User: What is the target, and where does the binder sit?

Expert: The target is the copper resistance protein NlpE from Emticicia, possibly just one domain of it. The binder, an 86-residue minibinder, lies against several of its strands and the neighboring loops. The structures are models, and every effect on binding comes from calculation rather than experiment.

User: The target sequence is: MKNYFKPVIVSSVCLLLTTVNLFAQDAKPLATYVGTSPCGNILKPFLGIANEPDCDFTKWTLTLYQPKADRPAMVKLVYQYGVSRPNTSGFKDEKRAEFEGHWTIQKGTKTKPNAMVYQVTIHTLDKNLLFLKLSDNVIHLLDSQRGLMIGNSGYSYTLSKQKP

The starting binder is: DDDDDLELRVRIPGIRVVIRLKPDEGLRIIEASIYFIKLNEDGTVSGRVTVLPRPKDSPDPEDVTVKEADFTAELGETVEIDIDDL

Backbone model:
Amino acid sequence: MKNYFKPVIVSSVCLLLTTVNLFAQDAKPLATYVGTSPCGNILKPFLGIANEPDCDFTKWTLTLYQPKADRPAMVKLVYQYGVSRPNTSGFKDEKRAEFEGHWTIQKGTKTKPNAMVYQVTIHTLDKNLLFLKLSDNVIHLLDSQRGLMIGNSGYSYTLSKQKP
Amino acid sequence: DDDDDLELRVRIPGIRVVIRLKPDEGLRIIEASIYFIKLNEDGTVSGRVTVLPRPKDSPDPEDVTVKEADFTAELGETVEIDIDDL
């Protein structure tokens, strides 16, 4: 009945997540945005993630933390990908990358100079992701020319705000 | 005008729910997604759809608005949503 090796493997992954969460326990979330996007050949290399042939979709969890006077406004990005697991919204062999960074507000897209844009700087990569704020509940990823990234009929680059 | 409709399938293998988005005349749907999919205890499926329509005659590819709706559907159902109602 007891699958000793399976629980041990899961426990090791949980320990890694526990050490990452220590930083997040001291900060208050401002908003969490979630989305599902295509497995593209642009974003994975941009995030330093190897392309893999077996990928059905990717999943974003982006948490913006409240600014504090004595430190940068922090962000956490969890990026999941892999092959879909039948009868679930999850993955068979989930691949997972977690990033930390900070966020700021900028203005301007390719055609709209006054649009509000969240700039997310990923510390380990020294790279920026840009999200157009379409509403209080919806943000959208911009490409390198500050235009809208466009997904496909099943998956998009639009992220929706998760209720607390 | 049925040719402008966009069908979104709940992308969970084995779950058959379709959301048919019907845009207003003169609009094109640029992006749409289903979020927060939940299989309820009564066998229905709940979620939120987000839609980015753009006027067909606009030269600006960023001339989009945002519309959202929550839904609950039976398995095998096609839920029709008129964008004008959002």

Each variant is compared with the baseline, the best design so far. What does p.Tyr35Asp do?

Expert: Binder Tyr35, on the third strand, rests against target Val34 and Gly35. The replacement is computed to be strongly unfavorable. Aspartate hydrogen-bonds to target Ser160, but a short, charged group is probably a poor substitute for a ring covering that nonpolar patch.

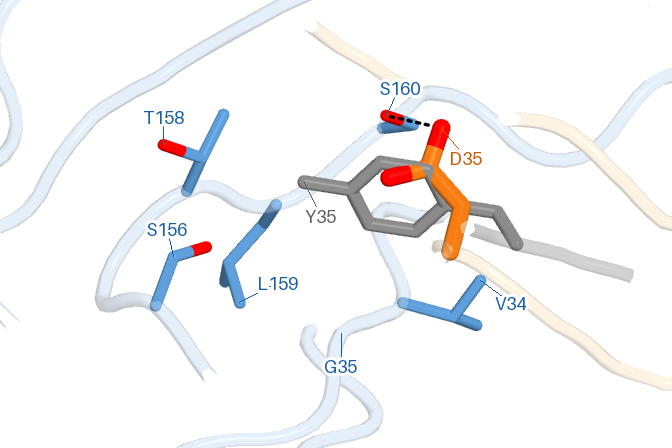
The p.Tyr35Asp site near target Val34, Gly35 and Ser160, with the old side chain gray, the new one orange and target residues blue. Only one of the repeated predictions is pictured each time, with dashes for its possible hydrogen bonds; the text counts only contacts that most of the models share.

User: What about p.Ser33Gly, on the same strand?

Expert: Binder Ser33 touches target Ser156 and hydrogen-bonds to it. Removing its side chain is computed to be favorable, so this variant becomes the baseline. Glycine makes no lasting target contact, and the contacts do not explain the gain. Perhaps the extra room lets neighboring residues settle.

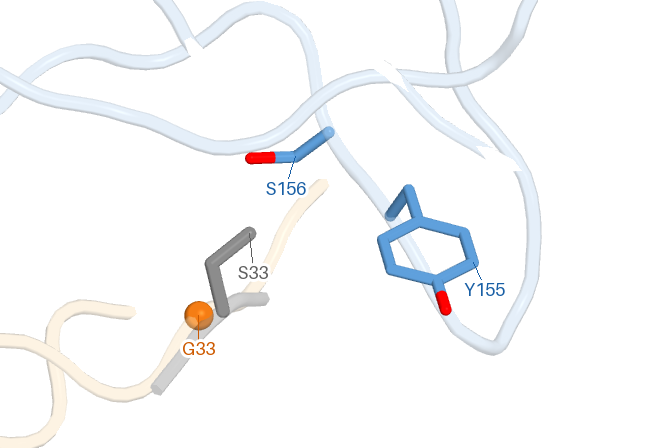
The p.Ser33Gly site beside target Tyr155 and Ser156.

User: And p.Tyr35Met together with p.Asp60Asn?

Expert: Binder Tyr35 now touches target Val34, Gly35 and Thr158 through Ser160, with a hydrogen bond to the Thr158 backbone. Binder Asp60, in a loop, hydrogen-bonds to target Thr111 and forms a salt bridge with Lys112. The pair is computed to be about neutral, and the baseline stays. Methionine still covers target Thr158 through Ser160 and adds a backbone bond to Gly35, while asparagine keeps the Thr111 bond without the salt bridge. Both may be adequate substitutes, though their effects could offset each other.

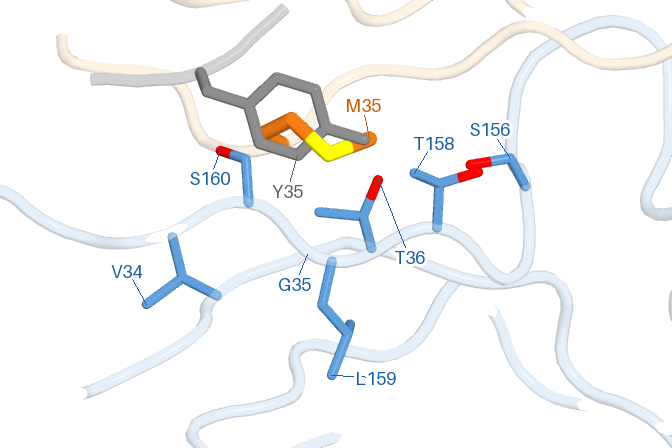
The p.Tyr35Met site with target Val34, Gly35 and Thr158 through Ser160.

User: How does p.Glu31Thr with p.Phe36Asn fare?

Expert: Binder Glu31 lies against target His140, Ile150 and Ser156 and hydrogen-bonds to the backbone of Gly151 and Tyr157. Binder Phe36 contacts target Val34, Ser160, Lys161 and Gln162. This combination is computed to be favorable, and both replacements join Gly33 in the baseline. Threonine keeps only the target Ile150 contact, and asparagine just grazes Val34 and Thr36. Elsewhere, binder Arg9 and Arg11 gain hydrogen bonds to target Ser153, and binder Ile15 reaches target Thr88. Smaller side chains may let the binder seat differently, but neither replacement can be credited alone.

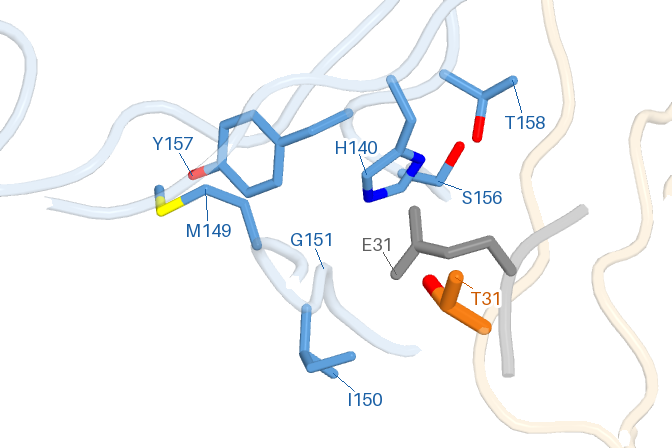
The p.Glu31Thr site among target His140, Ile150, Gly151, Ser156 and Tyr157.

User: What happens with p.Ile34Ser?

Expert: Binder Ile34 meets the target through a backbone-to-backbone hydrogen bond with Gly154. Serine here is computed to be highly unfavorable. That bond survives, although binder Ile15 loses target Thr88. Isoleucine suits a strand, so it may be supporting the binder's local shape.

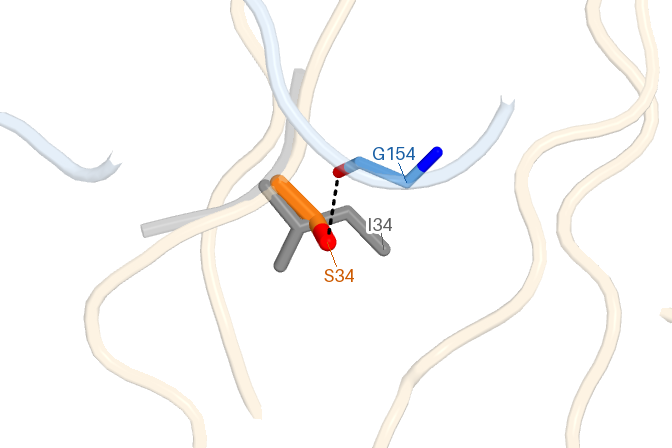
The p.Ile34Ser site next to target Gly154.

User: And p.Asp63Ser?

Expert: Binder Asp63, in a loop, only brushes target Lys112. The change is computed to be strongly unfavorable. Serine brushes the same lysine, and binder Thr31 loses target Ile150, which hardly explains so large a drop. The negative charge may matter near the target's lysine-rich loop.

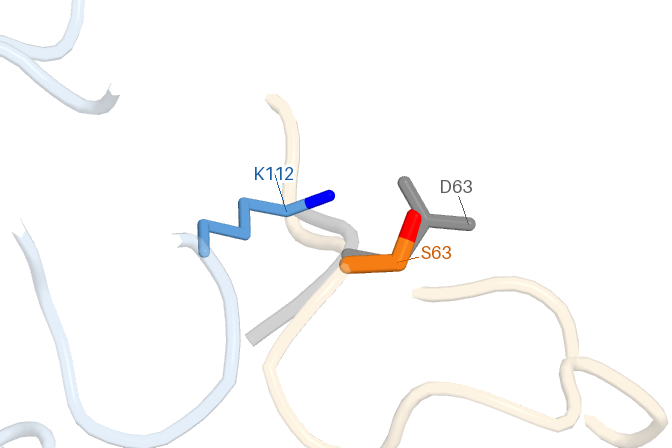
The p.Asp63Ser site near target Lys112.

User: What does p.Asp60Leu do in that loop?

Expert: Binder Asp60 has its hydrogen bond to target Thr111 and its salt bridge to Lys112. Leucine is computed to be very unfavorable. It touches Thr111 but makes neither bond, and binder Glu62 loses its bonds to target Thr109 and Lys110. Since asparagine appears tolerated in the earlier pair, polarity may matter more here than charge.

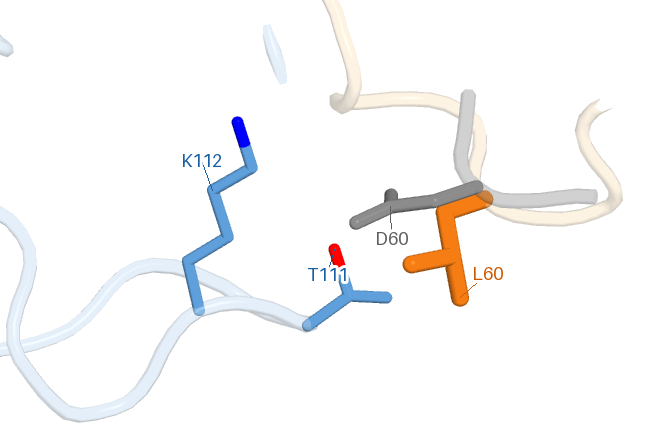
The p.Asp60Leu site facing target Thr111 and Lys112.

User: How about p.Val66Leu?

Expert: Binder Val66 sits against target Val138. The added bulk is computed to be markedly unfavorable. Leucine reaches target Leu134 as well, but binder Glu68 loses target Val138 and Ser160, and binder Tyr35 loses target Val34. The longer side chain may wedge its neighbors away from the surface.

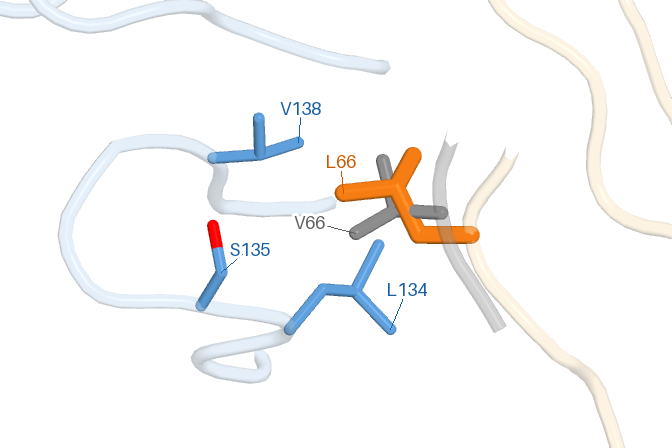
The p.Val66Leu site with target Leu134, Ser135 and Val138.

User: What about p.Tyr35Trp with p.Asp60Asn?

Expert: Binder Tyr35 now covers target Val34, Gly35, Thr36 and Ser160, hydrogen-bonding to the last, while binder Asp60 holds target Thr111 and Lys112. Together the replacements are computed to make little difference, so neither is kept. Tryptophan retains contact with target Val34 and Ser160. Asparagine merely touches Thr111, but binder Asp63 picks up a salt bridge to target Lys112, which may compensate.

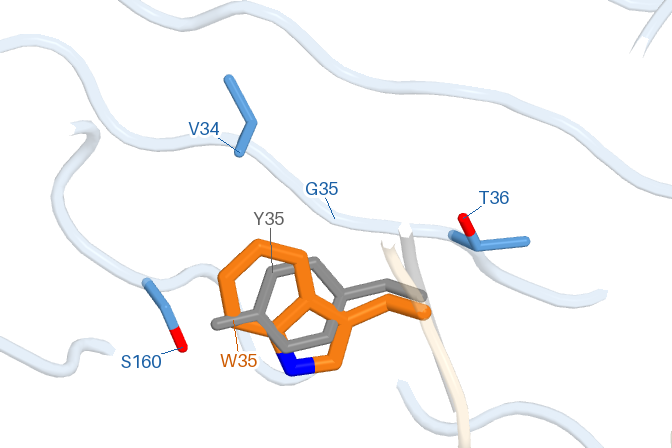
The p.Tyr35Trp site over target Val34, Gly35, Thr36 and Ser160.

User: What follows from p.Pro13Gln?

Expert: Binder Pro13, in a loop, nestles against target Pro86 and shares a backbone hydrogen bond with Asn87. Glutamine is computed to be strongly unfavorable. It bonds to target Asp56 and Ser84 instead, and binder Arg9 and Arg11 let go of target Ser153. Proline's rigid ring probably holds this loop in a shape that fits.

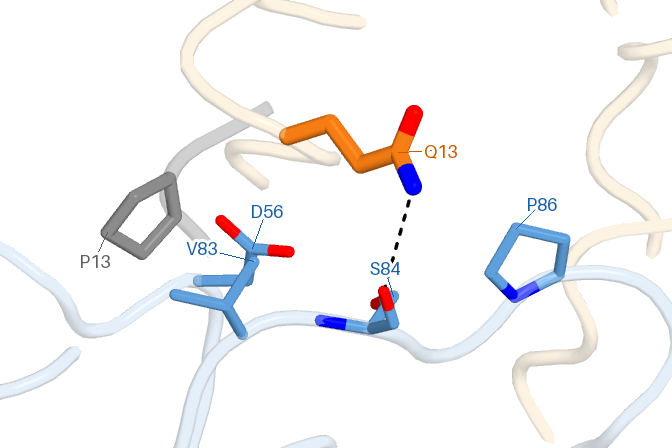
Superimposed binders at the p.Pro13Gln site, with target Asp56, Ser84 and Pro86.

User: And its neighbor, with p.Ile12Glu?

Expert: Binder Ile12 leans on target Phe57 and Thr88. This variant is computed to be highly unfavorable. Glutamate hydrogen-bonds to target Ser89, and the binder shifts, losing its bonds to Ser153 and its contact with Pro86. A charged group likely cannot replace the hydrophobic contact with the phenylalanine ring.

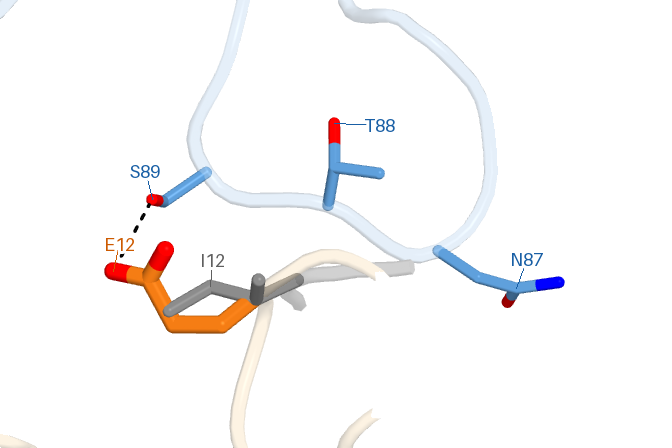
Superimposed binders at the p.Ile12Glu site, with target Asn87, Thr88 and Ser89.

User: What do p.Arg9Asn and p.Glu62Lys do together?

Expert: Binder Arg9 makes a backbone hydrogen bond with target Ser153. Binder Glu62 hydrogen-bonds to target Thr109 and Thr111 and to the backbone of Lys110 and Thr111. The pair is computed to be severely unfavorable. The binder cannot be placed reliably, so no new contacts can be described. Lysine cannot accept those hydrogen bonds and may be repelled by the target's lysines, but the replacement of Arg9 could also contribute.

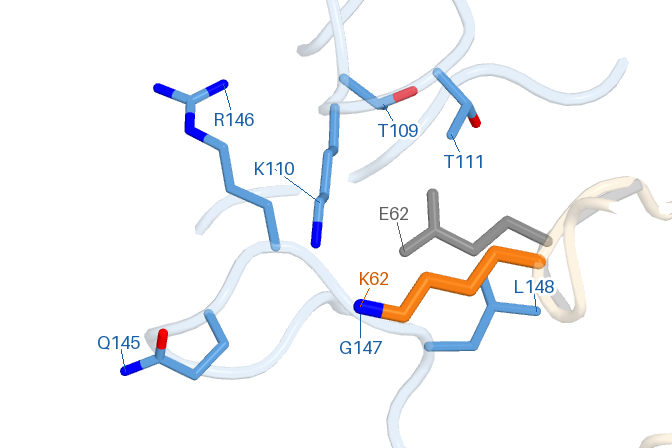
The p.Glu62Lys site near target Thr109, Lys110 and Thr111.

User: What about p.Tyr35Pro?

Expert: Binder Tyr35 spans target Val34 through Thr36 and bonds to Ser160. Proline is computed to be unfavorable, though not drastically. It touches target Ser160 and forms a backbone bond with Thr36, while binder Arg9 and Ile34 lose their bonds to target Ser153 and Gly154. It may distort the strand, and it covers less surface than tyrosine, methionine or tryptophan.

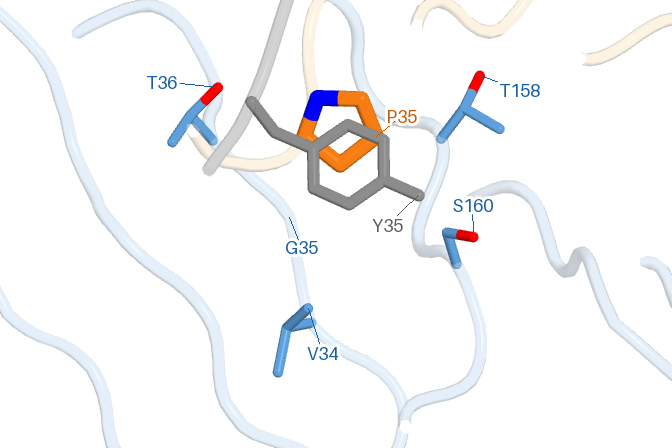
The p.Tyr35Pro site with target Val34, Thr36 and Ser160.

User: How does p.Arg11Thr compare?

Expert: Binder Arg11 hydrogen-bonds to target Ser153. The swap is computed to be essentially neutral and is not carried forward. Threonine instead touches and hydrogen-bonds to target Tyr155, so one polar contact seems to stand in for another.

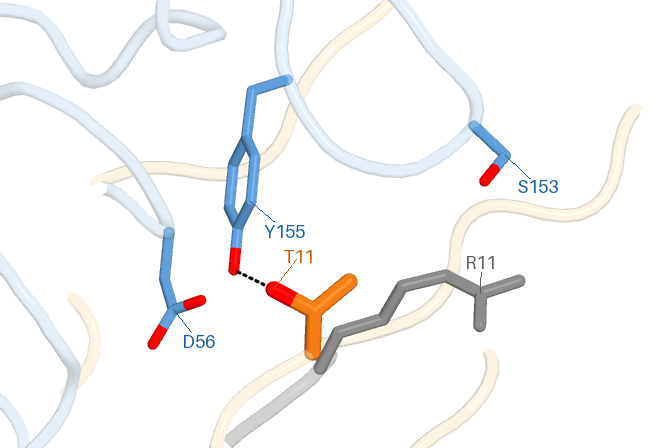
The p.Arg11Thr site near target Asp56, Ser153 and Tyr155.

User: And p.Ile34His?

Expert: Binder Ile34 has its backbone bond to target Gly154. Histidine is computed to be strongly unfavorable. It contacts target Tyr155, and the Gly154 bond disappears. Serine keeps that bond and also fares badly, so the common cause may be the loss of a branched, hydrophobic side chain.

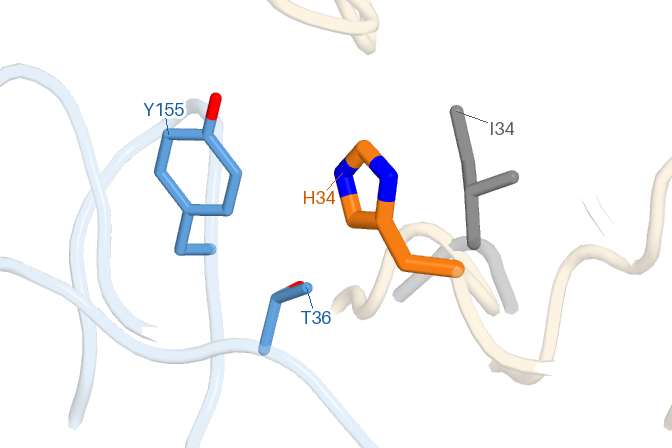
Superimposed binders at the p.Ile34His site, with target Thr36 and Tyr155.

User: Which design comes out best overall?

Expert: The one carrying p.Glu31Thr, p.Ser33Gly and p.Phe36Asn. Its predicted binding is far better than that of the starting design, and its interface is modelled with confidence. Its sequence is: DDDDDLELRVRIPGIRVVIRLKPDEGLRIITAGIYNIKLNEDGTVSGRVTVLPRPKDSPDPEDVTVKEADFTAELGETVEIDIDDL

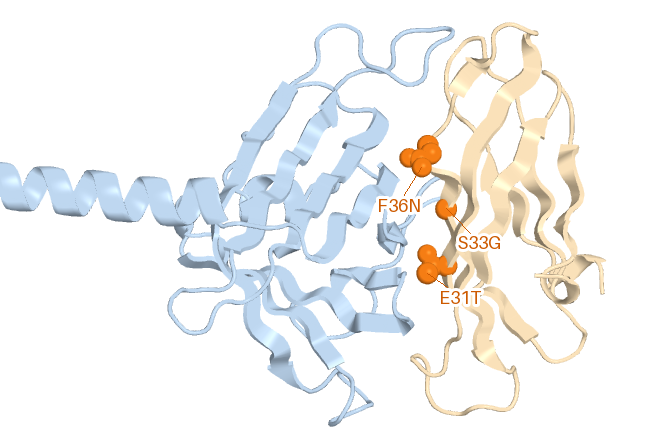
The final complex, with the target pale blue, the binder pale orange and side chains that differ from the start as orange spheres.

User: What does this target want from a binder?

Expert: The predictions favor a hydrophobic residue at binder position 12 against target Phe57 and Thr88, followed by proline against Pro86. Along the third strand, they favor glycine at 33, isoleucine at 34, and a large, uncharged side chain at 35 reaching target Ser160. Threonine at 31 and asparagine at 36 are supported only as a pair, and position 11 accepts either arginine or threonine.

Facing target Thr109 through Lys112, the models prefer a polar residue at binder position 60, aspartate at 63 and probably glutamate at 62. Against target Val138, they prefer a compact valine at 66.

They argue against negative charge at binder positions 12 and 35, proline at 35, polar replacements at 34, extra bulk at 66, and hydrophobic or probably positive residues in the acidic loop. A new hydrogen bond or contact is not expected to help if it unseats the neighboring ones.